The target is a chalcone isomerase domain-containing protein from Bacteriovoracales.

Target sequence: MIKLMRMTVALFFLLTCANALSGQLRLVGKGTLSYFIWNVYEVSYFKNSSDNVELLKIRYLRDVDRTISQEGWRESLKKYDNIEKQIKLFVDSSVDVKEGDVISIYKLNGNKVVIKKNDKVILESTDDKKLYFLAHAPWLGEYPVDSGLKRDLLK

Starting minibinder sequence: PSPEESRRQRARINRVLDEALAGVETEEEFKDASGDAYNEVSDFPREELFFALRQIGERLEELKRRQ

Structure prediction before any mutation:
Amino acid sequence: MIKLMRMTVALFFLLTCANALSGQLRLVGKGTLSYFIWNVYEVSYFKNSSDNVELLKIRYLRDVDRTISQEGWRESLKKYDNIEKQIKLFVDSSVDVKEGDVISIYKLNGNKVVIKKNDKVILESTDDKKLYFLAHAPWLGEYPVDSGLKRDLLK
Amino acid sequence: PSPEESRRQRARINRVLDEALAGVETEEEFKDASGDAYNEVSDFPREELFFALRQIGERLEELKRRQ
């Protein structure tokens, strides 16, 4: 009885703790990126309670060709040194997007980066600290694409 | 790019804009059509993309004057 009851309680706590680590993203802030006369996309920034899971959710308001997204990665990251490998990974992962498509950029515990277009993974990386640092840098880093958007995302 | 290549690319940009903006009557239509046109020439060199933006801006002002 006591041995079985202790084992049952321990299993319950393990399951509860595992579920708490990954399940609760809170909206931190959101804004819209404009370029020239166009509203290009909306960005929403989410974190979990322990700040070890972060998400930028980018909903496109217009079609954007792959080459524009590739240039966006190159331009937004050009001031960082010794990141040629990481730039190539972001650039190669870029895809055409249509109005209504969502690009989701996850930074997960353990220096993991996952990028999705809608539900499809287009980039997955583990244990690359530079890639992890850079994955949100265009929006939230030292040289953001738009300082007003960064402020809106970090409310 | 060479001066000759730049002239060809700019002529192409103007043809793409002419085609995309044909029949556009409102600013909302203009924004949609010009965005599609800009995407179509998105692989052009940076200098030519700036030319495209200037052309789009000038044509938007022309549309506004007609309204």

All structures and binding outcomes described here are computed rather than measured.

## Variant 1: L49K

The mutation L49K replaces Leu49, a residue in helix 3 of the binder that has no persistent contact with the target. With L49K, the binder is predicted to end up binding better. Lys49 forms a salt bridge with target Glu71, so the gain probably comes from pairing a long, positive side chain with a nearby carboxylate. This variant becomes the reference, the best design so far, on which further mutations are made.

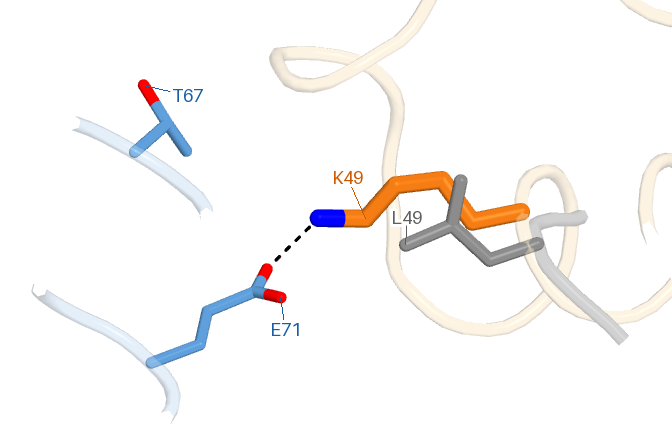
L49K beside target Thr67 and Glu71, with the old side chain in gray, the new one in orange and target residues in blue. Throughout, dashed lines are the polar contacts of just the one model drawn; the text counts only contacts that most of the models share.

## Variant 2: S34D and N39H

In helix 2, S34D replaces a serine hydrogen-bonded to target Trp38, and N39H an asparagine hydrogen-bonded to the backbone of target Asp63 and Asp65. For binding to the target, the pair is predicted to be strongly detrimental. No reliable bound arrangement emerges. Disrupted hydrogen bonding is a plausible cause, but neither mutation can be singled out.

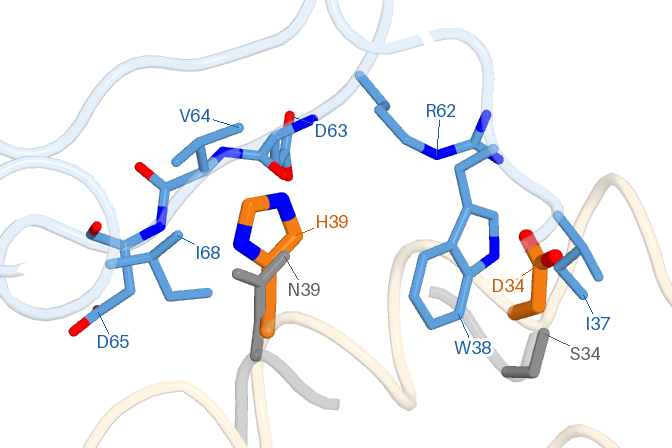
N39H and S34D, superimposed on the reference pose, near target Trp38, Asp63 and Asp65.

## Variant 3: G35F and G57A

G35F and G57A add side chains where the binder's glycines only graze target Trp38 and Phe36, respectively. Set against the reference, the variant binds tighter in the prediction. Phe35 rests against target Trp38, Arg62 and Val64, while Ala57 meets target Phe36. The added nonpolar packing, perhaps helped by steadier helices, appears to outweigh a lost backbone hydrogen bond between binder Lys31 and target Arg62. Both mutations enter the reference.

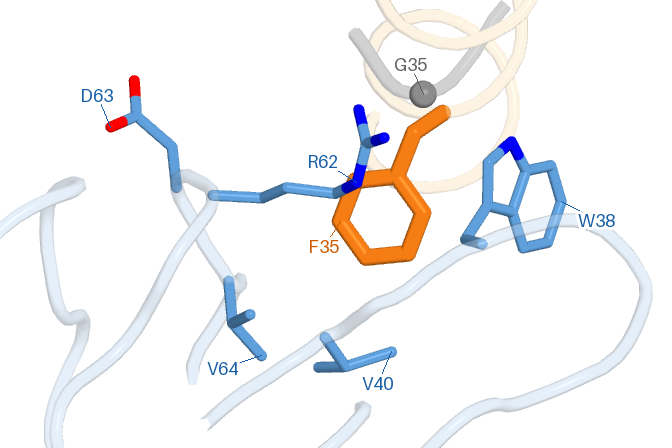
G35F among target Trp38, Val40, Arg62 and Val64.

## Variant 4: K31L and R46K

K31L alters a residue with a backbone hydrogen bond to target Trp38, and R46K an arginine salt-bridged to target Glu71 and Glu75. As for this pair, the binder is expected to bind about as well as before. Leu31 adds packing against target Ile37 and Trp38, whereas Lys46 merely brushes target Glu75. The changes may cancel, or each may matter little. Neither is kept.

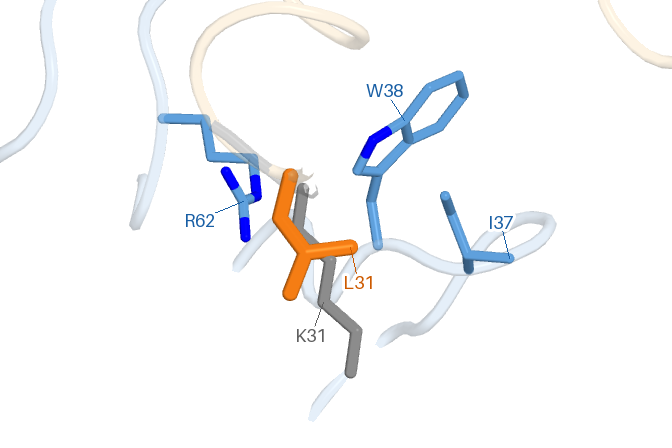
K31L beside target Ile37, Trp38 and Arg62.

## Variant 5: D32R and F35N

D32R reverses the charge of an aspartate paired with target Arg62, and F35N removes the ring lying against target Trp38, Arg62 and Val64. For modelled binding, the combination is highly detrimental. The binder cannot be placed with confidence, so charge repulsion and lost aromatic packing remain possible explanations only.

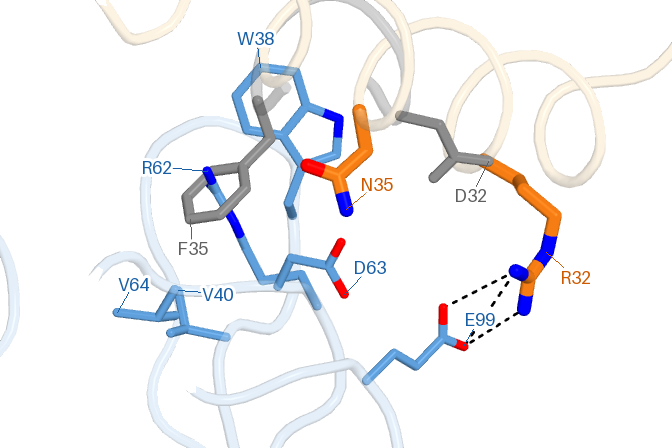
F35N and D32R with target Trp38, Arg62, Val64 and Glu99.

## Variant 6: F30L and Y38V

F30L and Y38V shrink binder Phe30, which touches target Ile37, and binder Tyr38, which lies against target Tyr35, Trp38 and Ile68. Compared with the reference, the variant is predicted to bind far more weakly. Leu30 makes no lasting contact, Val38 retains only target Trp38, and binder Asn39 loses its hydrogen bonds to the target backbone. Smaller side chains seem to loosen the neighbouring interface as well as their own sites.

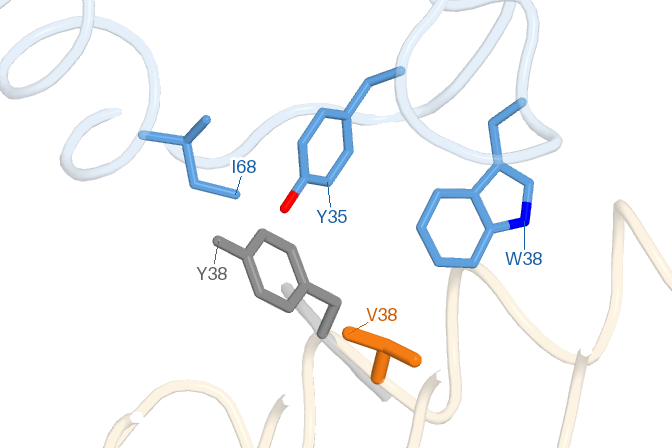
Y38V facing target Tyr35, Trp38 and Ile68.

## Variant 7: S34Q and N39Q

S34Q and N39Q lengthen the binder side chains that hydrogen-bond to target Trp38 and to the backbone of target Asp63 and Asp65. With these glutamines, the binder ends up with much worse computed binding. The model finds no dependable placement. Glutamine can still form hydrogen bonds, which suggests that polarity alone is insufficient and that geometry matters at one or both positions.

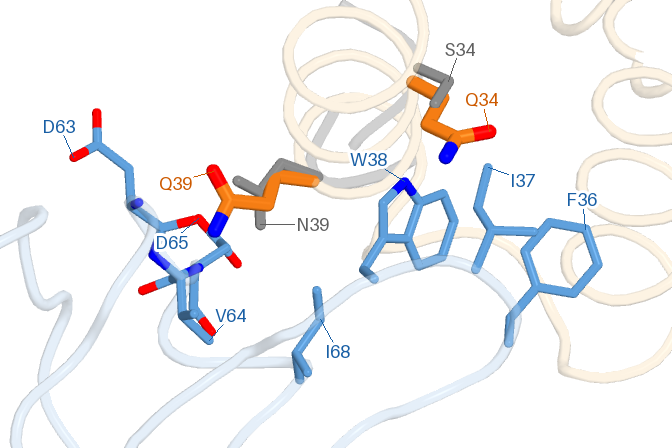
N39Q and S34Q, overlaid on the reference pose, near target Trp38, Asp63 and Asp65.

## Variant 8: Y38F and N39V

Y38F removes the hydroxyl from the binder ring contacting target Tyr35, Trp38 and Ile68, while N39V removes the amide bonded to the backbone of target Asp63 and Asp65. For target binding, the predicted effect is detrimental. Phe38 loses target Ile68, which Val39 now touches, and binder Ser42 loses its hydrogen bond to target Asp65. Valine's side chain cannot hydrogen-bond, a likely cost, although either mutation could contribute.

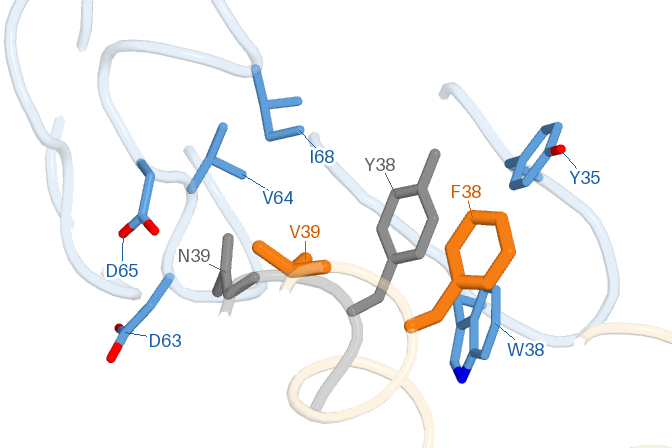
Y38F and N39V with target Tyr35, Trp38, Asp63, Asp65 and Ile68.

## Variant 9: K31L

K31L now appears alone, replacing the lysine that has a backbone hydrogen bond to target Trp38. Variant and reference are predicted to bind about equally. Leu31 preserves that bond, adds a backbone hydrogen bond to target Arg62 and leans on target Ile37 and Trp38. These extra contacts bring no evident benefit, and Lys31 stays. By comparison, R46K probably costs little in variant 4.

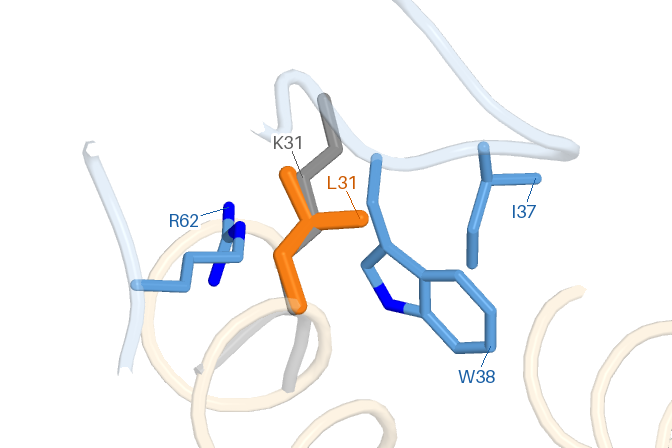
K31L next to target Ile37, Trp38 and Arg62.

## Variant 10: Y38F

Y38F on its own deletes just the hydroxyl of binder Tyr38, whose side chain meets target Tyr35, Trp38 and Ile68. As for this mutation, the binder ends up binding worse in the model. Phe38 touches the same residues, so the contacts do not explain the loss. The hydroxyl may supply a polar interaction that is not apparent in this reference.

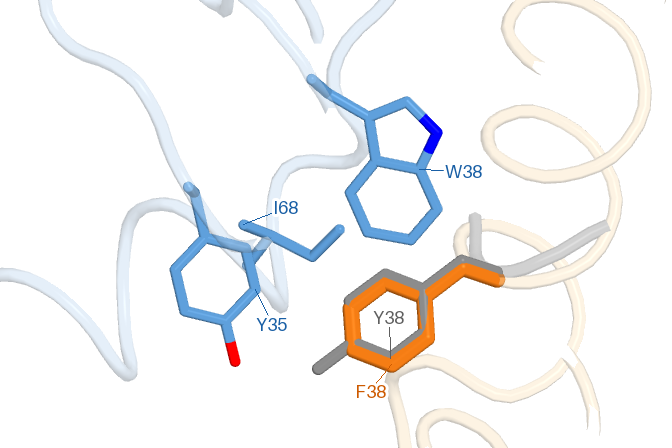
Y38F against target Tyr35, Trp38 and Ile68.

## Variant 11: D32K

D32K puts a positive charge in place of the binder aspartate salt-bridged to target Arg62. For binding to the target, D32K is computed to be roughly neutral. Lys32 scarcely reaches that arginine, while binder Asn39 gains packing against target Asp65. The bridge thus seems dispensable, pointing tentatively to F35N as the greater problem in variant 5. The reference keeps Asp32.

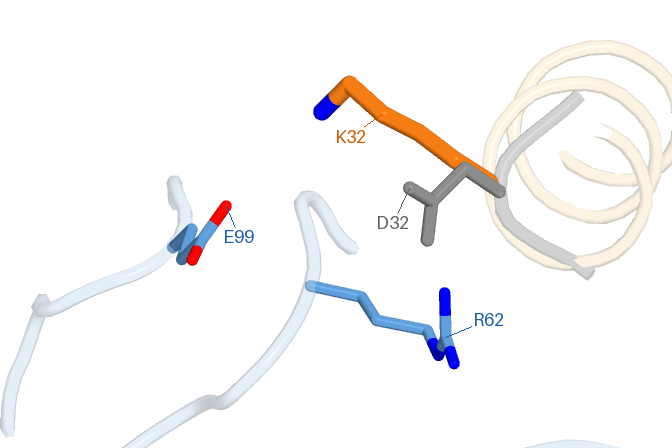
D32K near target Arg62 and Glu99.

## Variant 12: F30W and R46Y

F30W enlarges the binder ring touching target Ile37, and R46Y replaces the arginine paired with target Glu71 and Glu75. Relative to the reference, the variant is expected to bind more weakly. Trp30 finds no stable contact, while Tyr46 lies against target Glu71 and hydrogen-bonds to target Glu75. A poorer fit at position 30, lost charge attraction at position 46, or both may be responsible.

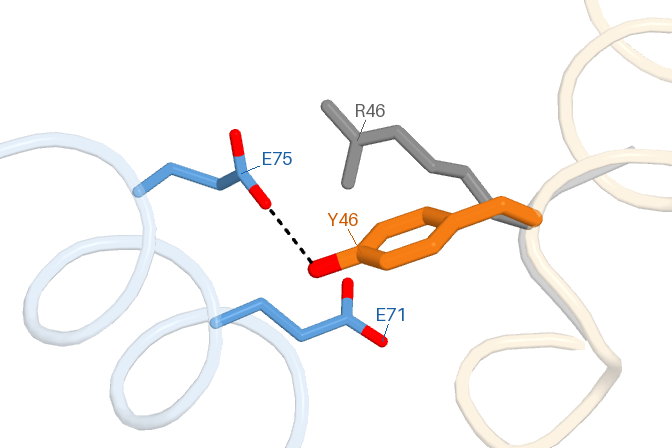
R46Y beside target Glu71 and Glu75.

## Variant 13: S42A and I56A

S42A changes a binder loop serine that hydrogen-bonds to target Asp65 and Thr67 and touches target Ile68. I56A shortens a helix 3 residue resting on target Phe36 and Trp38. With these alanines, the binder is predicted to bind far worse. Ala42 keeps packing and has a backbone hydrogen bond to target Thr67 but none to target Asp65, and Ala56 no longer reaches target Trp38. The polar and hydrophobic losses could each contribute.

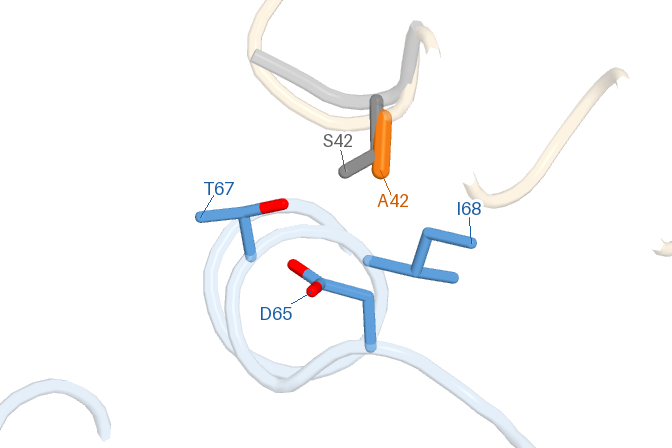
S42A with target Asp65, Thr67 and Ile68.

## Variant 14: F30I and R46I

F30I and R46I substitute isoleucine for the binder's phenylalanine at target Ile37 and its arginine at target Glu71 and Glu75. For predicted binding, the pair is detrimental. Ile30 has no consistent partner, and Ile46 only skims target Glu71. As in variant 12, the ring contact and the salt bridges disappear together, so their likely costs cannot be separated.

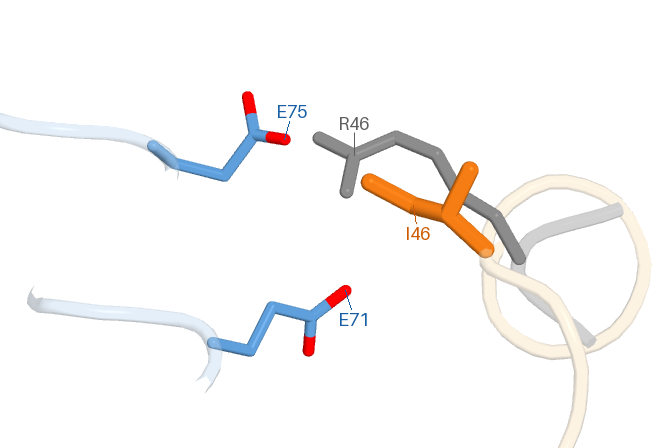
R46I near target Glu71 and Glu75.

## Variant 15: F35V and L60I

F35V trims the binder side chain covering target Trp38, Arg62 and Val64, while L60I moves the branch point of a leucine touching target Ile37. Against the reference, the variant shows far weaker computed binding. No trustworthy complex is obtained. The result fits a need for a broad ring at binder position 35, though L60I may share the responsibility.

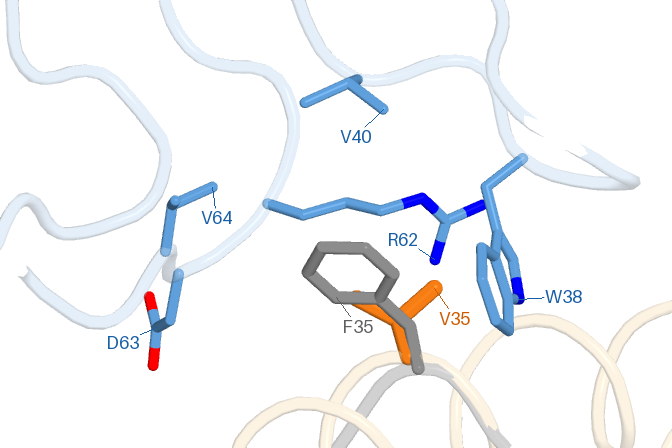
F35V, placed on the reference pose, among target Trp38, Val40, Arg62 and Val64.

## Variant 16: K31T and K49H

K31T replaces the lysine with a backbone hydrogen bond to target Trp38, and K49H the lysine paired with target Glu71. As for these mutations, the binder ends up with much worse predicted binding. Thr31 retains the backbone bond, but His49, shorter and mostly uncharged, loses steady contact. The missing salt bridge is a plausible cause, although threonine's poor helix propensity could also matter.

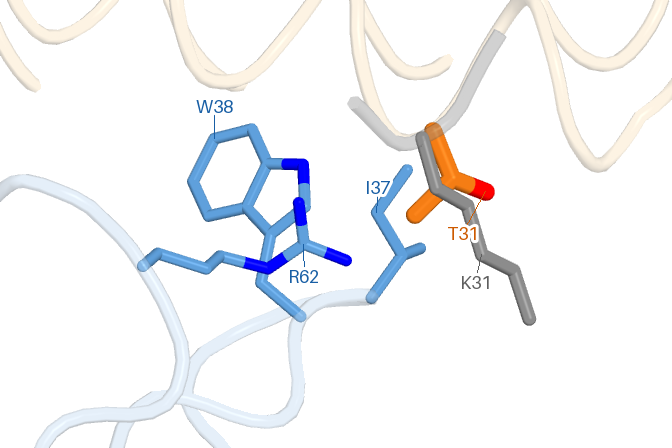
K31T beside target Ile37, Trp38 and Arg62.

## Variant 17: F35W and N39R

F35W enlarges the ring lying on target Trp38, Arg62 and Val64, and N39R replaces the asparagine bonded to the backbone of target Asp63 and Asp65. For binding to the target, the pair is predicted to be beneficial. Trp35 contacts target Trp38, Val40 and Arg62 and hydrogen-bonds to the backbone of target Asp63, while Arg39 forms salt bridges with target Asp63 and Asp65.

An indole offers both a broad surface and a hydrogen-bond donor, and arginine complements the acidic loop. Together they apparently outweigh the loss of binder Tyr38's contact with target Ile68 and binder Ser42's hydrogen bond to target Asp65. Both join the reference.

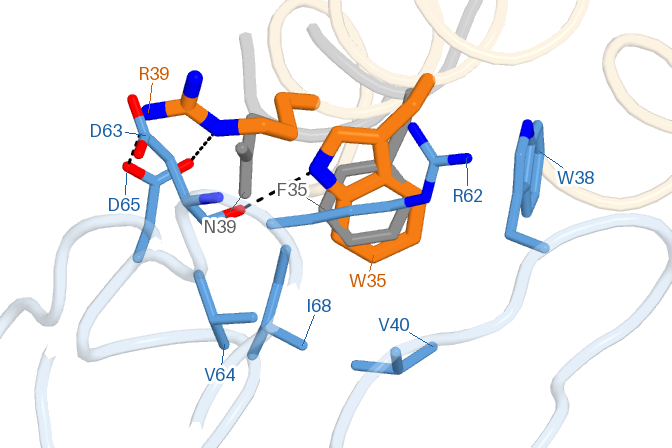
F35W and N39R with target Trp38, Val40, Arg62, Asp63 and Asp65.

## Variant 18: D32Q and R39N

D32Q neutralizes the aspartate paired with target Arg62, and R39N reverts the arginine bridging target Asp63 and Asp65. Compared with the new reference, the variant is predicted to bind far more weakly. Hydrogen bonds replace the salt bridges, linking Gln32 to target Arg62 and Asn39 to the backbone of target Asp63. Since D32K is tolerated in the earlier reference, losing Arg39 is the likelier cause, though it is not isolated. Neither mutation is kept.

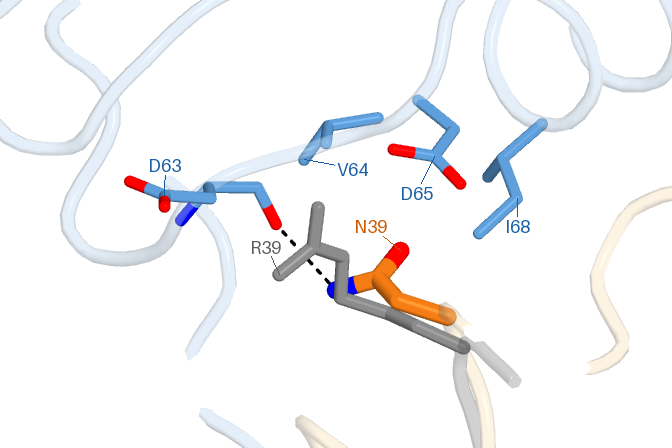
R39N beside target Asp63, Val64, Asp65 and Ile68.

## What the predictions favor

The best design overall is variant 17, which carries L49K, G57A, G35W (by way of phenylalanine) and N39R. It has a confidently modelled interface and is predicted to bind far better than the starting design.

Final sequence: PSPEESRRQRARINRVLDEALAGVETEEEFKDASWDAYREVSDFPREEKFFALRQIAERLEELKRRQ

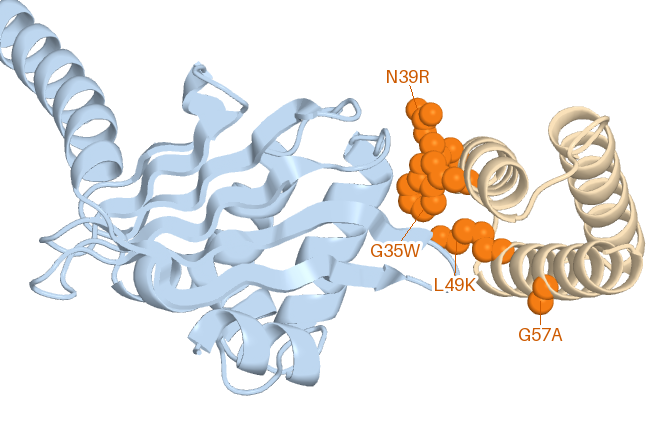
The whole final complex, with the target in pale blue, the binder in pale orange and side chains that differ from the start as orange spheres.

The predictions favor close hydrophobic packing around target Tyr35, Phe36, Ile37 and Trp38. On the binder, this means a large aromatic residue at position 35 and tyrosine at 38, which hydrogen-bonds to target Tyr35 in the final model. Binder Phe30, Leu53, Ile56, Ala57 and Leu60 complete the surface, and the small Ser34 hydrogen-bonds to target Trp38.

They also favor long, positive side chains opposite the target's acidic residues: Arg39 at target Asp63 and Asp65, Lys49 at target Glu71, and arginine, or apparently lysine, at position 46 near target Glu75. Binder positions 31 and 32 tolerate leucine and lysine, respectively, without benefit.

The predictions disfavor removing binder Tyr38's hydroxyl, shrinking positions 35 or 56, enlarging Ser34, replacing Phe30, and removing positive charge at 39, 46 or 49. Of these warnings, only those for positions 38 and 49 rest on single mutations; the others are inferred from paired changes.